Fitting an antibody to a contact-dependent growth inhibition immunity protein

A site that mixes small hydrophobic side chains with glutamates and glutamines posed a chemical problem: how to cover the nonpolar surface without leaving polar groups buried and unpaired. It lay across the helices and loops of a contact-dependent growth inhibition system immunity protein from Streptomycetaceae, and the binder was an antibody Fv.

Target sequence: MTRPVNRGRSIEELERERSPAPPADATRLVAAVHALRCQPIGELTVEAMRLLIRQDVGLRYLLPMAVELLQENPLAEGDLYPGDLLSAALSRDPAVWNKSPELRQVLCVIVSELVVVPPTLQEVIKQFRTASRCPGTAVAGGGVRSVGS

Starting design: VH: EVQLQESGPSLVKPSQTLSLTCSVTGDLIIYFVWSWIRKFPGNKLEYMGYIDGLGSTDYHPSLKSRISITRDTSKNQYYLQLNSVTTEDTATYYCASRLRGVWGAGTTVTVSS VL: DIVLTQSPATLSVTPGDSVSLSCRASQSISLFLHWYQQKSHESPRLLIKYASWLASGIPSRFSGSGSGTDFTLSINSVETEDFGMYFCQQIVTDLWTFGGGTKLEIK

Predicted structure:
């Protein structure tokens, strides 16, 4: 698992891809995404990460950062509700996690430790566990962490 | 941000029950898994057991006959009870957040006549 | 039962030296190993999560590597504040186990 990413760089710089300036009549979402792609990733707020991740922007660089933050606080909140960052991460297409199996394993641990699941997260956690085949639903001895739900 | 603090007696007589309290701030205990760990003289660490957000527990096999971990969600506290202690239970006892890896300051309990 | 064996038991160094501490698991634990530091009269402090993830607030001179059964904690240029005990911990099973520890002491 590769760790060192220069967090002083923007997504635009890390991807080596400049986006054209949005048109003057662009939606607030389009304008926000463009602006956030130009900010250093180390300066992004929880809400900024939630928004970008939900739009599938910069996932290669943002998902490791989000998982680190979610390890510290699975219920980290952007602008919507407690755990809305976790919801954005867990609701990615399974193909995203197939490319990052170590992050998927860590997310499986994170959700297993959140035993009482807030209602806003119940369906997304269920779907993530199923799609990712999180270890510990089969209680075989050795090798993998038990999942408590 | 998350802080844990142990409280209870520092001296317990053999055959008595050791009772400790862990007070948690910065998290609600209902959402997470909480542990008791002890460090013996000589620096050996032993994971004693845990309680989860549904009140479910599991314990080290050598302790199962005499350990109980309980909680009070209204006080945001969880508890250790260890029955029938001997001098071999002399240790520093820690409570810990299982996911965050944050430990309390520890409380040293001596079991002595 | 997963046994963690730490070596060496004691490591005597001069500040500024670079050192490596070993933890070996009796069976594969994938990346599910944490490292803790414990200084005299303090509680254990999490240093490394998941074999190689530096915990929040930990200086970059600390690093972790390995997977499976063989794990290493490295300290680049030991500082006087780094002396103390270091423990590895597996998190694969619901009932965790710890290594016996390595004491890092001044030469």
């Amino acid at each position: 698992m590769t760790r060192p990413v220069n967090r002083g760089r923007s997504i635009e710089e890390l991807e080596r891809e400049r986006s054209p300036a949005p048109p003057a009549d662009a939606t607030r979402l389009v304008a926000a995404v463009h602006a956030l792609r130009c900010q250093p990733i180390g300066e992004l707020t929880v809400e900024a990460m939630r928004l970008l991740i939900r739009q599938d922007v910069g996932l290669r660089y943002l998902l490791p950062m989000a998982v680190e933050l979610l390890q510290e606080n699975p219920l980290a909140e952007g602008d919507l509700y407690p755990g809305d960052l976790l919801s954005a991460a867990l609701s990615r297409d399974p193909a995203v996690w197939n490319k990052s199996p170590e992050l998927r394993q860590v997310l499986c641990v994170i959700v297993s430790e959140l035993v009482v699941v807030p209602p806003t997260l119940q369906e997304v956690i269920k779907q993530f566990r199923t799609a990712s085949r999180c270890p510990g639903t089969a209680v075989a001895g050795g090798g993998v962490r038990s999942v408590g739900s | 941000e998350v802080q844990l603090q142990e409280s209870g007696p520092s001296l317990v007589k053999p055959s008595q029950t050791l009772s400790l309290t862990c007070s948690v701030t910065g998290d609600l205990i209902i959402y997470f898994v909480w542990s008791w760990i002890r460090k013996f003289p000589g620096n050996k660490l032993e994971y004693m057991g845990y309680i989860d957000g549904l009140g479910s527990t599991d314990y080290h096999p050598s302790l199962k006959s005499r350990i109980s971990i309980t909680r009070d969600t209204s006080k945001n506290q969880y508890y250790l009870q260890l029955n029938s202690v001997t001098t071999e239970d002399t240790a520093t006892y820690y409570c810990a957040s299982r996911l965050r890896g944050v430990w309390g300051a520890g409380t040293t309990v001596t079991v002595s006549s | 039962d997963i046994v963690l064996t730490q070596s060496p038991a004691t490591l005597s160094v001069t500040p500024g030296d670079s050192v490596s501490l070993s933890c070996r698991a009796s069976q594969s634990i994938s990346l599910f190993l944490h490292w803790y530091q414990q200084k005299s009269h303090e509680s254990p402090r999490l240093l490394i999560k998941y074999a190689s993830w530096l915990a929040s607030g930990i200086p970059s001179r600390f690093s972790g590597s390995g997977s499976g059964t063989d794990f290493t904690l490295s300290i680049n240029s030991v500082e006087t504040e780094d002396f103390g005990m270091y423990f590895c911990q597996q998190i694969v099973t619901d009932l965790w186990t710890f290594g016996g520890g390595t004491k890092l002491e001044i030469k």

All structures and binding changes came from a model's predictions, and none was measured. The prefixes H: and L: mark the binder's heavy and light chains, each numbered sequentially, and unprefixed residues belong to the target. Each candidate was built from and compared with the best design so far, called the reference.

At the start, the heavy chain covered the target loops around P74 and V115, while the light chain lay against the helices carrying Q71 and V106. Salt bridges joined H:R98 to E113 and L:K49 to E72.

Candidate 1. Our model estimated that H:L99F, L:S52D and L:V92A greatly diminished binding. In CDR-H3, H:L99 had nestled against P74, I110 and E113, while L:V92 had touched V144 and L:S52 had no regular partner. The rigid phenyl ring may have fitted poorly in leucine's place, but the candidate could not be placed reliably enough to tell. The starting design remained the reference.

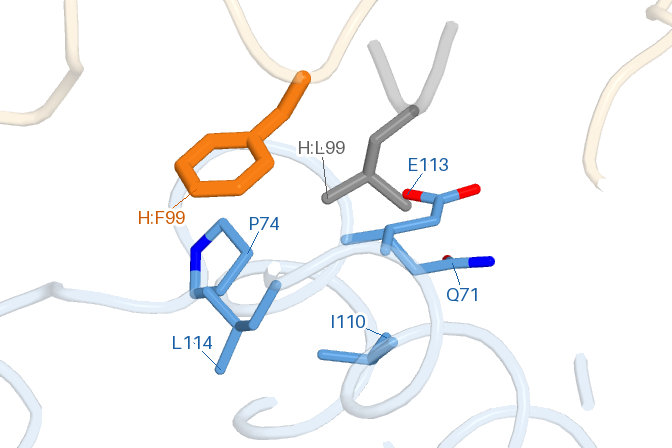
H:L99F is shown with the old side chain in gray, the new one in orange, and target residues Q71, P74, I110, E113 and L114 in blue. Each close-up shows one of several predicted models, with close polar atoms joined by dashes; the text goes by what most predictions agree on, which may be fewer bonds.

Candidate 2. Following H:Y31G, L:S52N and L:W96F, the complex was predicted to be far less stable. Only H:Y31, in CDR-H1, had made steady contacts, covering L75, L114, V116 and P118. Glycine removes the ring and loosens the backbone, a plausible cost on this hydrophobic patch. No dependable pose emerged, and the edits were dropped.

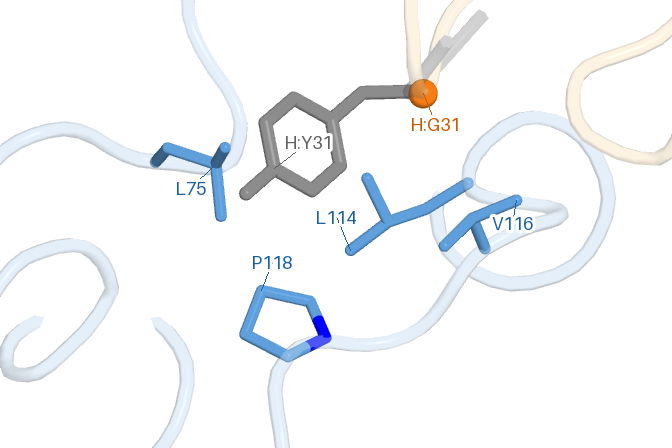
H:Y31G is overlaid on the reference pose beside target L75, L114, V116 and P118.

Candidate 3. H:Y31F, H:L54M and H:R98E were predicted to render the binder much less potent. The first two were conservative edits near V115 and V116, but the third reversed the charge facing E113. Repulsion between the glutamates was a reasonable suspect, although the new contacts were unresolved. The reference stood.

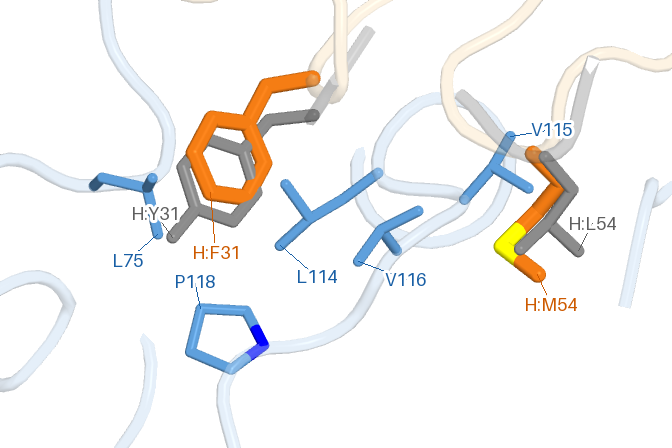
H:Y31F and H:L54M are overlaid on the reference pose near target L75, V115, V116 and P118.

Candidate 4. Carrying L:L31I, L:Y50K and L:S52T, the binder was severely impaired in predicted binding. L:L31 had rested on E102, and L:Y50 in CDR-L2 had hydrogen-bonded to Q71 while covering V106. Lysine probably replaced that broad ring poorly, bringing charge to a partly nonpolar surface. The pose was uncertain, and nothing was kept.

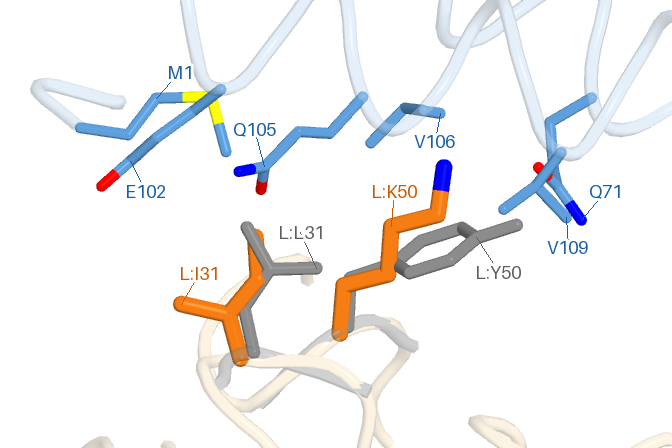
L:Y50K and L:L31I are overlaid on the reference pose near target Q71, E102 and V106.

Candidate 5. Our model estimated that H:Y31R, H:R98L and L:S52T sharply diminished binding. The candidate gave up both the aromatic ring over L75 and P118 and the positive charge beside E113. Either loss could have mattered, and no trustworthy pose showed what replaced them. The reference was unchanged.

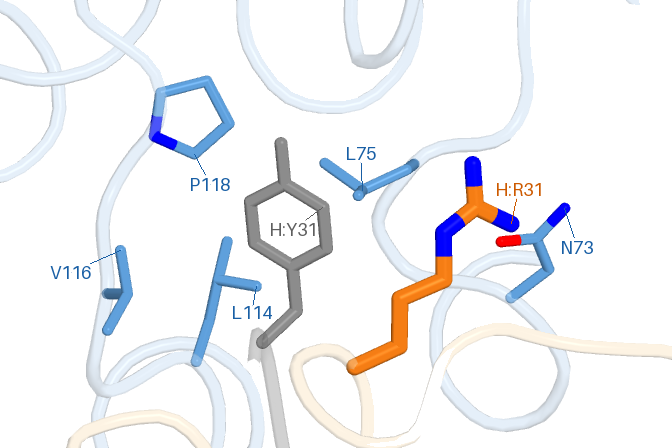
H:Y31R is overlaid on the reference pose beside target L75, L114, V116 and P118.

Candidate 6. Following H:F32Y and L:S52D, the modelled complex was less stable. H:F32 in CDR-H1 had leaned on P74 and L114, whereas L:S52 in CDR-L2 had no lasting contact. An added hydroxyl or carboxylate can be costly to strip of water, but with the pose in doubt, the contacts did not explain the decline. Neither edit was retained here.

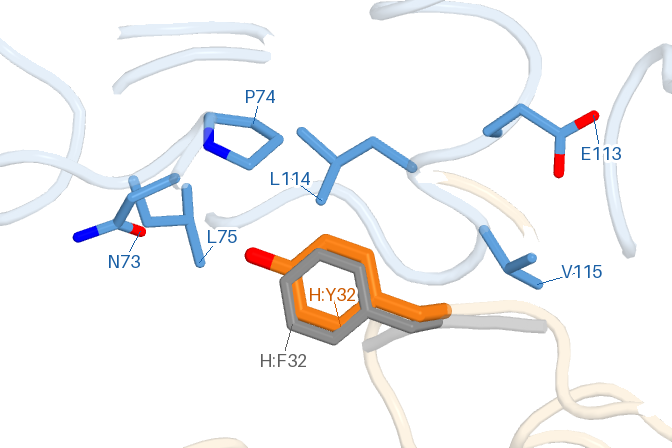
H:F32Y is shown with target P74, L75, E113 and L114.

Candidate 7. H:L99Y and L:L31F were expected to make the binder far less potent. Both replaced leucines with larger rings, one against P74, I110 and E113 and the other against E102. No clear pose resulted, and both were discarded. Together with candidate 1, this suggested limited room at H:99, though neither candidate isolated that position.

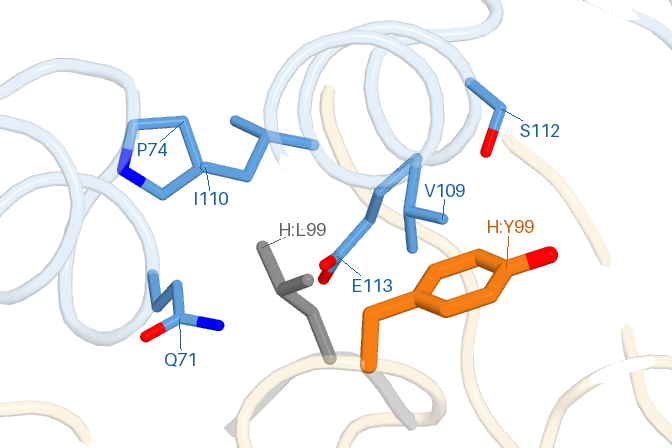
H:L99Y is shown among target Q71, P74, I110 and E113.

Candidate 8. Carrying H:Y31V and H:F32H, the binder was strongly impaired in computed binding. These neighboring rings had together covered P74, L75, L114, V116 and P118. Valine has less reach and histidine is more polar, so hydrophobic coverage probably suffered, although the new arrangement was uncertain. The reference kept both rings.

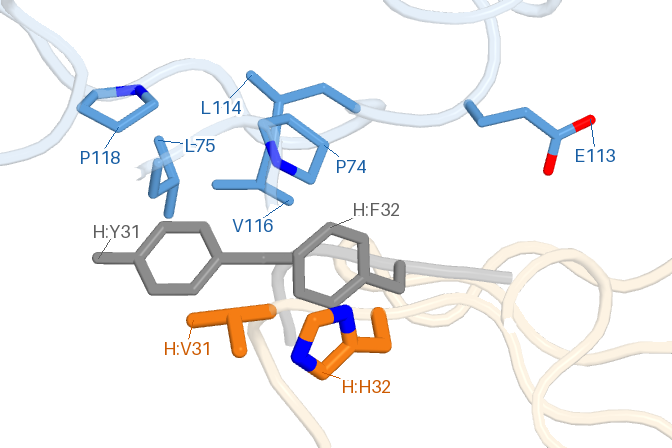
H:Y31V and H:F32H are overlaid on the reference pose near target P74, L75, L114 and P118.

Candidate 9. Our model estimated that H:I30A and H:V33I diminished binding. H:I30 had only grazed V116, and H:V33 had brushed E113 and V115. Such light contacts did not explain the loss, and the candidate gave no reliable new ones. A change in the shape of CDR-H1 was one possibility. The edits were set aside.

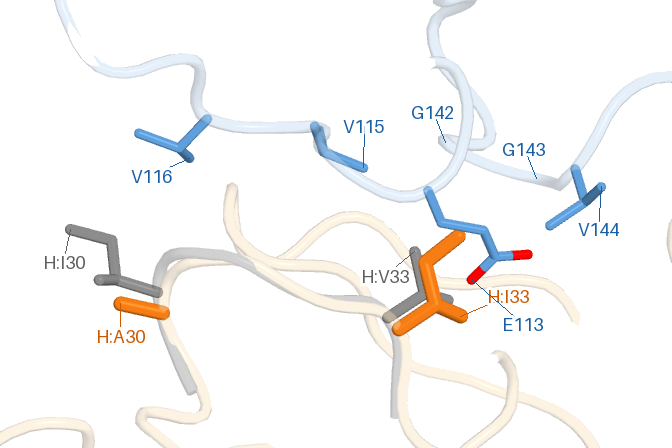
H:V33I and H:I30A are shown near target E113, V115 and V116.

Candidate 10. Following L:L31E and L:S52G, the predicted complex was much less stable. The first edit put an acid where leucine had met E102, inviting repulsion, while glycine may have made CDR-L2 more flexible. The model found no convincing placement, and the reference stayed.

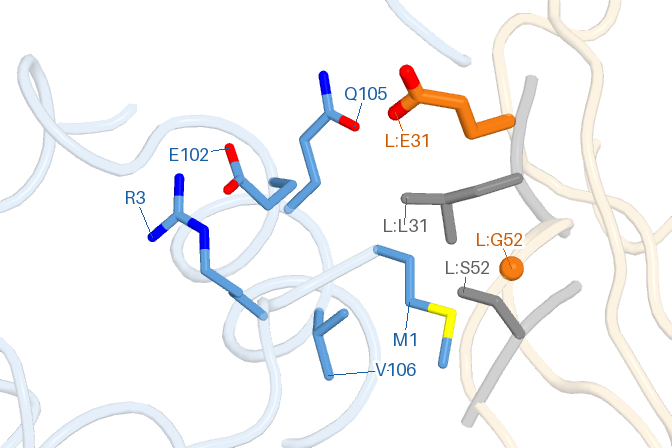
L:L31E and L:S52G are shown with target M1, R3, E102 and Q105.

Candidate 11. H:V33E, H:R98K and L:Y50H were predicted to leave the binder far less potent. The new glutamate replaced a valine close to acidic E113, lysine kept the charge of H:R98 without its geometry, and histidine shortened the side chain that had reached Q71. Any of these could have contributed, and the pose was unresolved. None went forward.

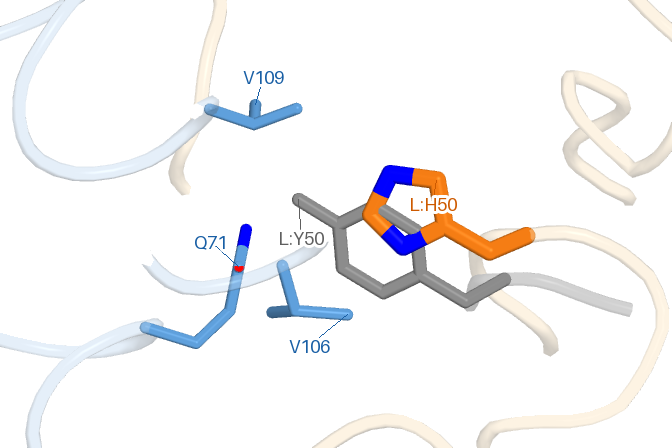
L:Y50H is overlaid on the reference pose beside target Q71, V106 and V109.

Candidate 12. Carrying H:I30V, H:Y31P and H:V33P, the binder was greatly impaired in modelled binding. Besides its ring contacts, H:Y31 had formed a main-chain hydrogen bond with V115. Proline lacks an amide hydrogen and restricts the backbone, so two of them may have distorted CDR-H1. The candidate had no credible pose and was dropped.

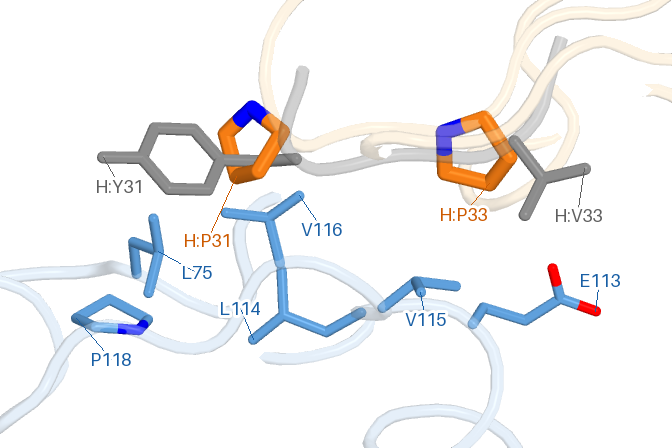
H:Y31P and H:V33P are shown with target L75, E113, V115 and P118.

Candidate 13. Our model estimated that L:S28N and L:F32L greatly boosted binding. In CDR-L1, L:F32 had rested on V109, whereas the smaller leucine met Q105 in a shifted pose. L:S30 gained a hydrogen bond to Q105, and L:S52 reached M1. Removing the ring may have let the loop settle against the helix, though L:S28N could have helped without a steady contact of its own. Both edits entered the reference.

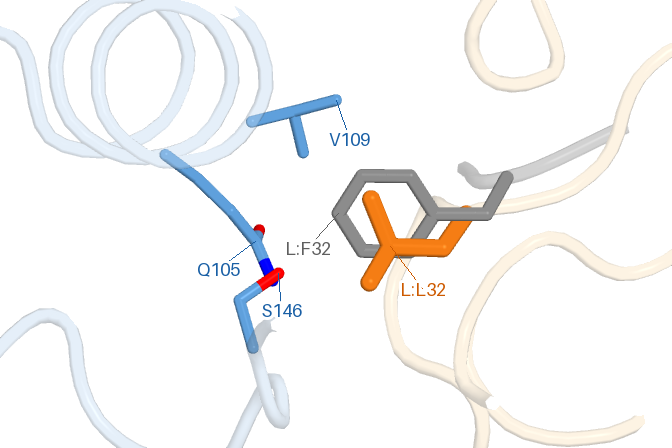
L:F32L is shown with target Q105, V109 and S146.

Candidate 14. Following H:V33Q, H:L54R and L:N28S, the complex was predicted to be about equally stable. Glutamine reached further than valine, hydrogen-bonding to the S112 backbone and lying against E113 and V115. In CDR-H2, arginine kept leucine's contact with V115 but lost V116. The pose moved, L:S52 left M1, and L:28 still had no partner. Gains and losses may have cancelled, and candidate 13 remained the reference.

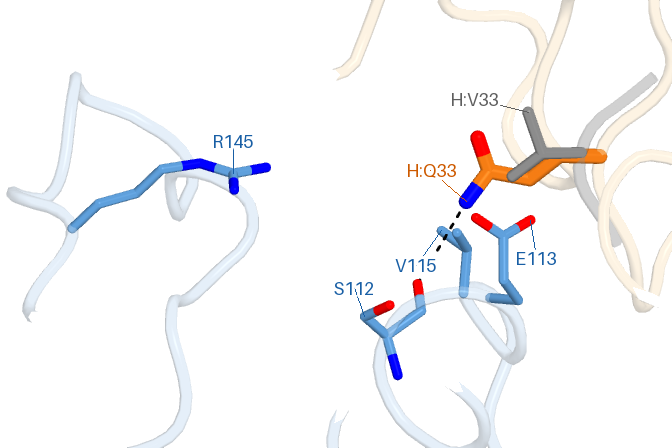
H:V33Q is shown with target S112, E113, V115 and R145.

Candidate 15. H:R100G and L:S30D were expected to render the binder much less potent. Both positions had supplied hydrogen bonds, H:R100 to the E72 backbone and L:S30 to Q105. Glycine has no side chain to donate one, and aspartate can ordinarily only accept, so both links may have broken. The new pose was unreliable, and the edits were rejected.

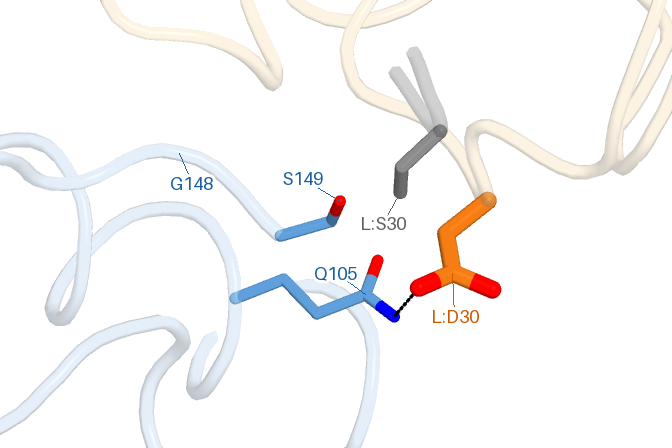
L:S30D is shown with target Q105, G148 and S149.

Candidate 16. Carrying H:F32Y and H:D58E, the binder was improved in predicted binding. Tyrosine preserved the ring contacts with P74 and L114, while H:58 had no steady contact before or after. As the pose adjusted, H:I30 settled on V116 and L:S52 lost M1. H:F32Y had accompanied a decline in candidate 6, so the companion edits or the altered light chain probably mattered. This candidate became the reference.

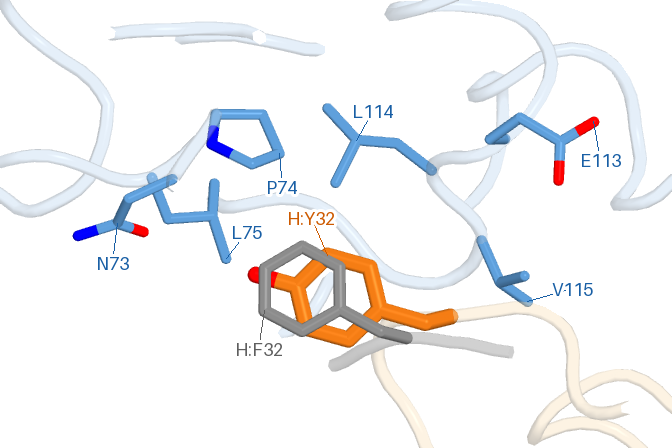
H:F32Y is shown among target N73, P74, L75 and L114.

Candidate 17. Our model estimated that H:V33Q, H:L54R and L:W96H boosted binding. Where valine had simply touched E113, H:Q33 added a hydrogen bond to the S112 backbone and another from its own backbone to E113. H:R54 traded the V116 contact for a hydrogen bond to the V115 backbone, and L:96 remained without a regular partner. In the shifted pose, H:Y31 regained P118 and H:Y32 added L75 and E113, but the H:Y31 bond to V115 and the H:R98 salt bridge disappeared. The new hydrogen bonds plausibly helped, yet the same heavy-chain edits had brought no net gain in candidate 14, so context probably mattered. All three edits were kept.

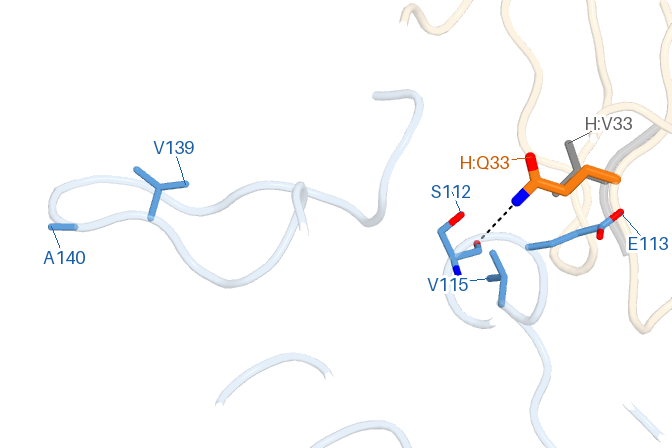
H:V33Q is shown beside target S112, E113 and V115.

Candidate 17 was the best design overall, with predicted binding far better than at the start. It carried H:F32Y, H:V33Q, H:L54R, H:D58E, L:S28N, L:F32L and L:W96H.

Final design: VH: EVQLQESGPSLVKPSQTLSLTCSVTGDLIIYYQWSWIRKFPGNKLEYMGYIDGRGSTEYHPSLKSRISITRDTSKNQYYLQLNSVTTEDTATYYCASRLRGVWGAGTTVTVSS VL: DIVLTQSPATLSVTPGDSVSLSCRASQNISLLLHWYQQKSHESPRLLIKYASWLASGIPSRFSGSGSGTDFTLSINSVETEDFGMYFCQQIVTDLHTFGGGTKLEIK

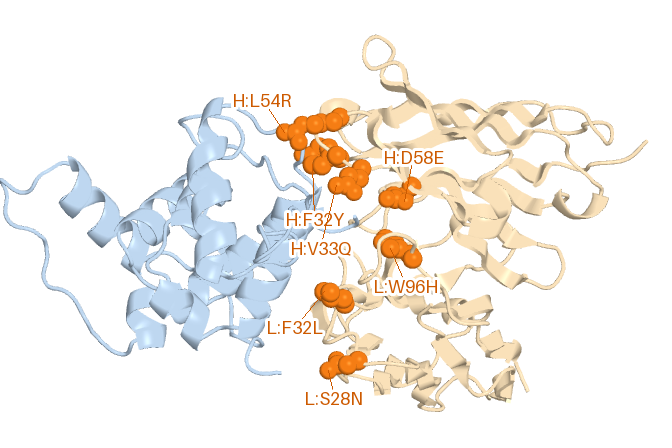
The final complex is shown with the target in pale blue, the binder in pale orange, and side chains that differ from the start as orange spheres.

Because edits always came in groups, preferences at single positions remained inferences. On the target's loops, the predictions favored aromatic rings at H:31 and H:32 over P74, L75, L114, V116 and P118, flanked by long hydrogen-bonding side chains, H:Q33 and H:R54, that reached the backbone of S112 and V115. In CDR-H3 they favored keeping leucine at H:99 and arginine at H:100, which finally bonded to the E72 backbone and paired with E113.

Along the helices, they favored leucines at L:31 and L:32, a small hydroxyl at L:30 for Q105, the rings of L:Y50 and L:W53 around Q71, and the positive L:K49 beside E72, although L:49 and L:53 were never varied. They argued against acids facing E102 or E113, larger rings at H:99, glycine or proline in CDR-H1, and giving up the tyrosines at H:31 and L:50.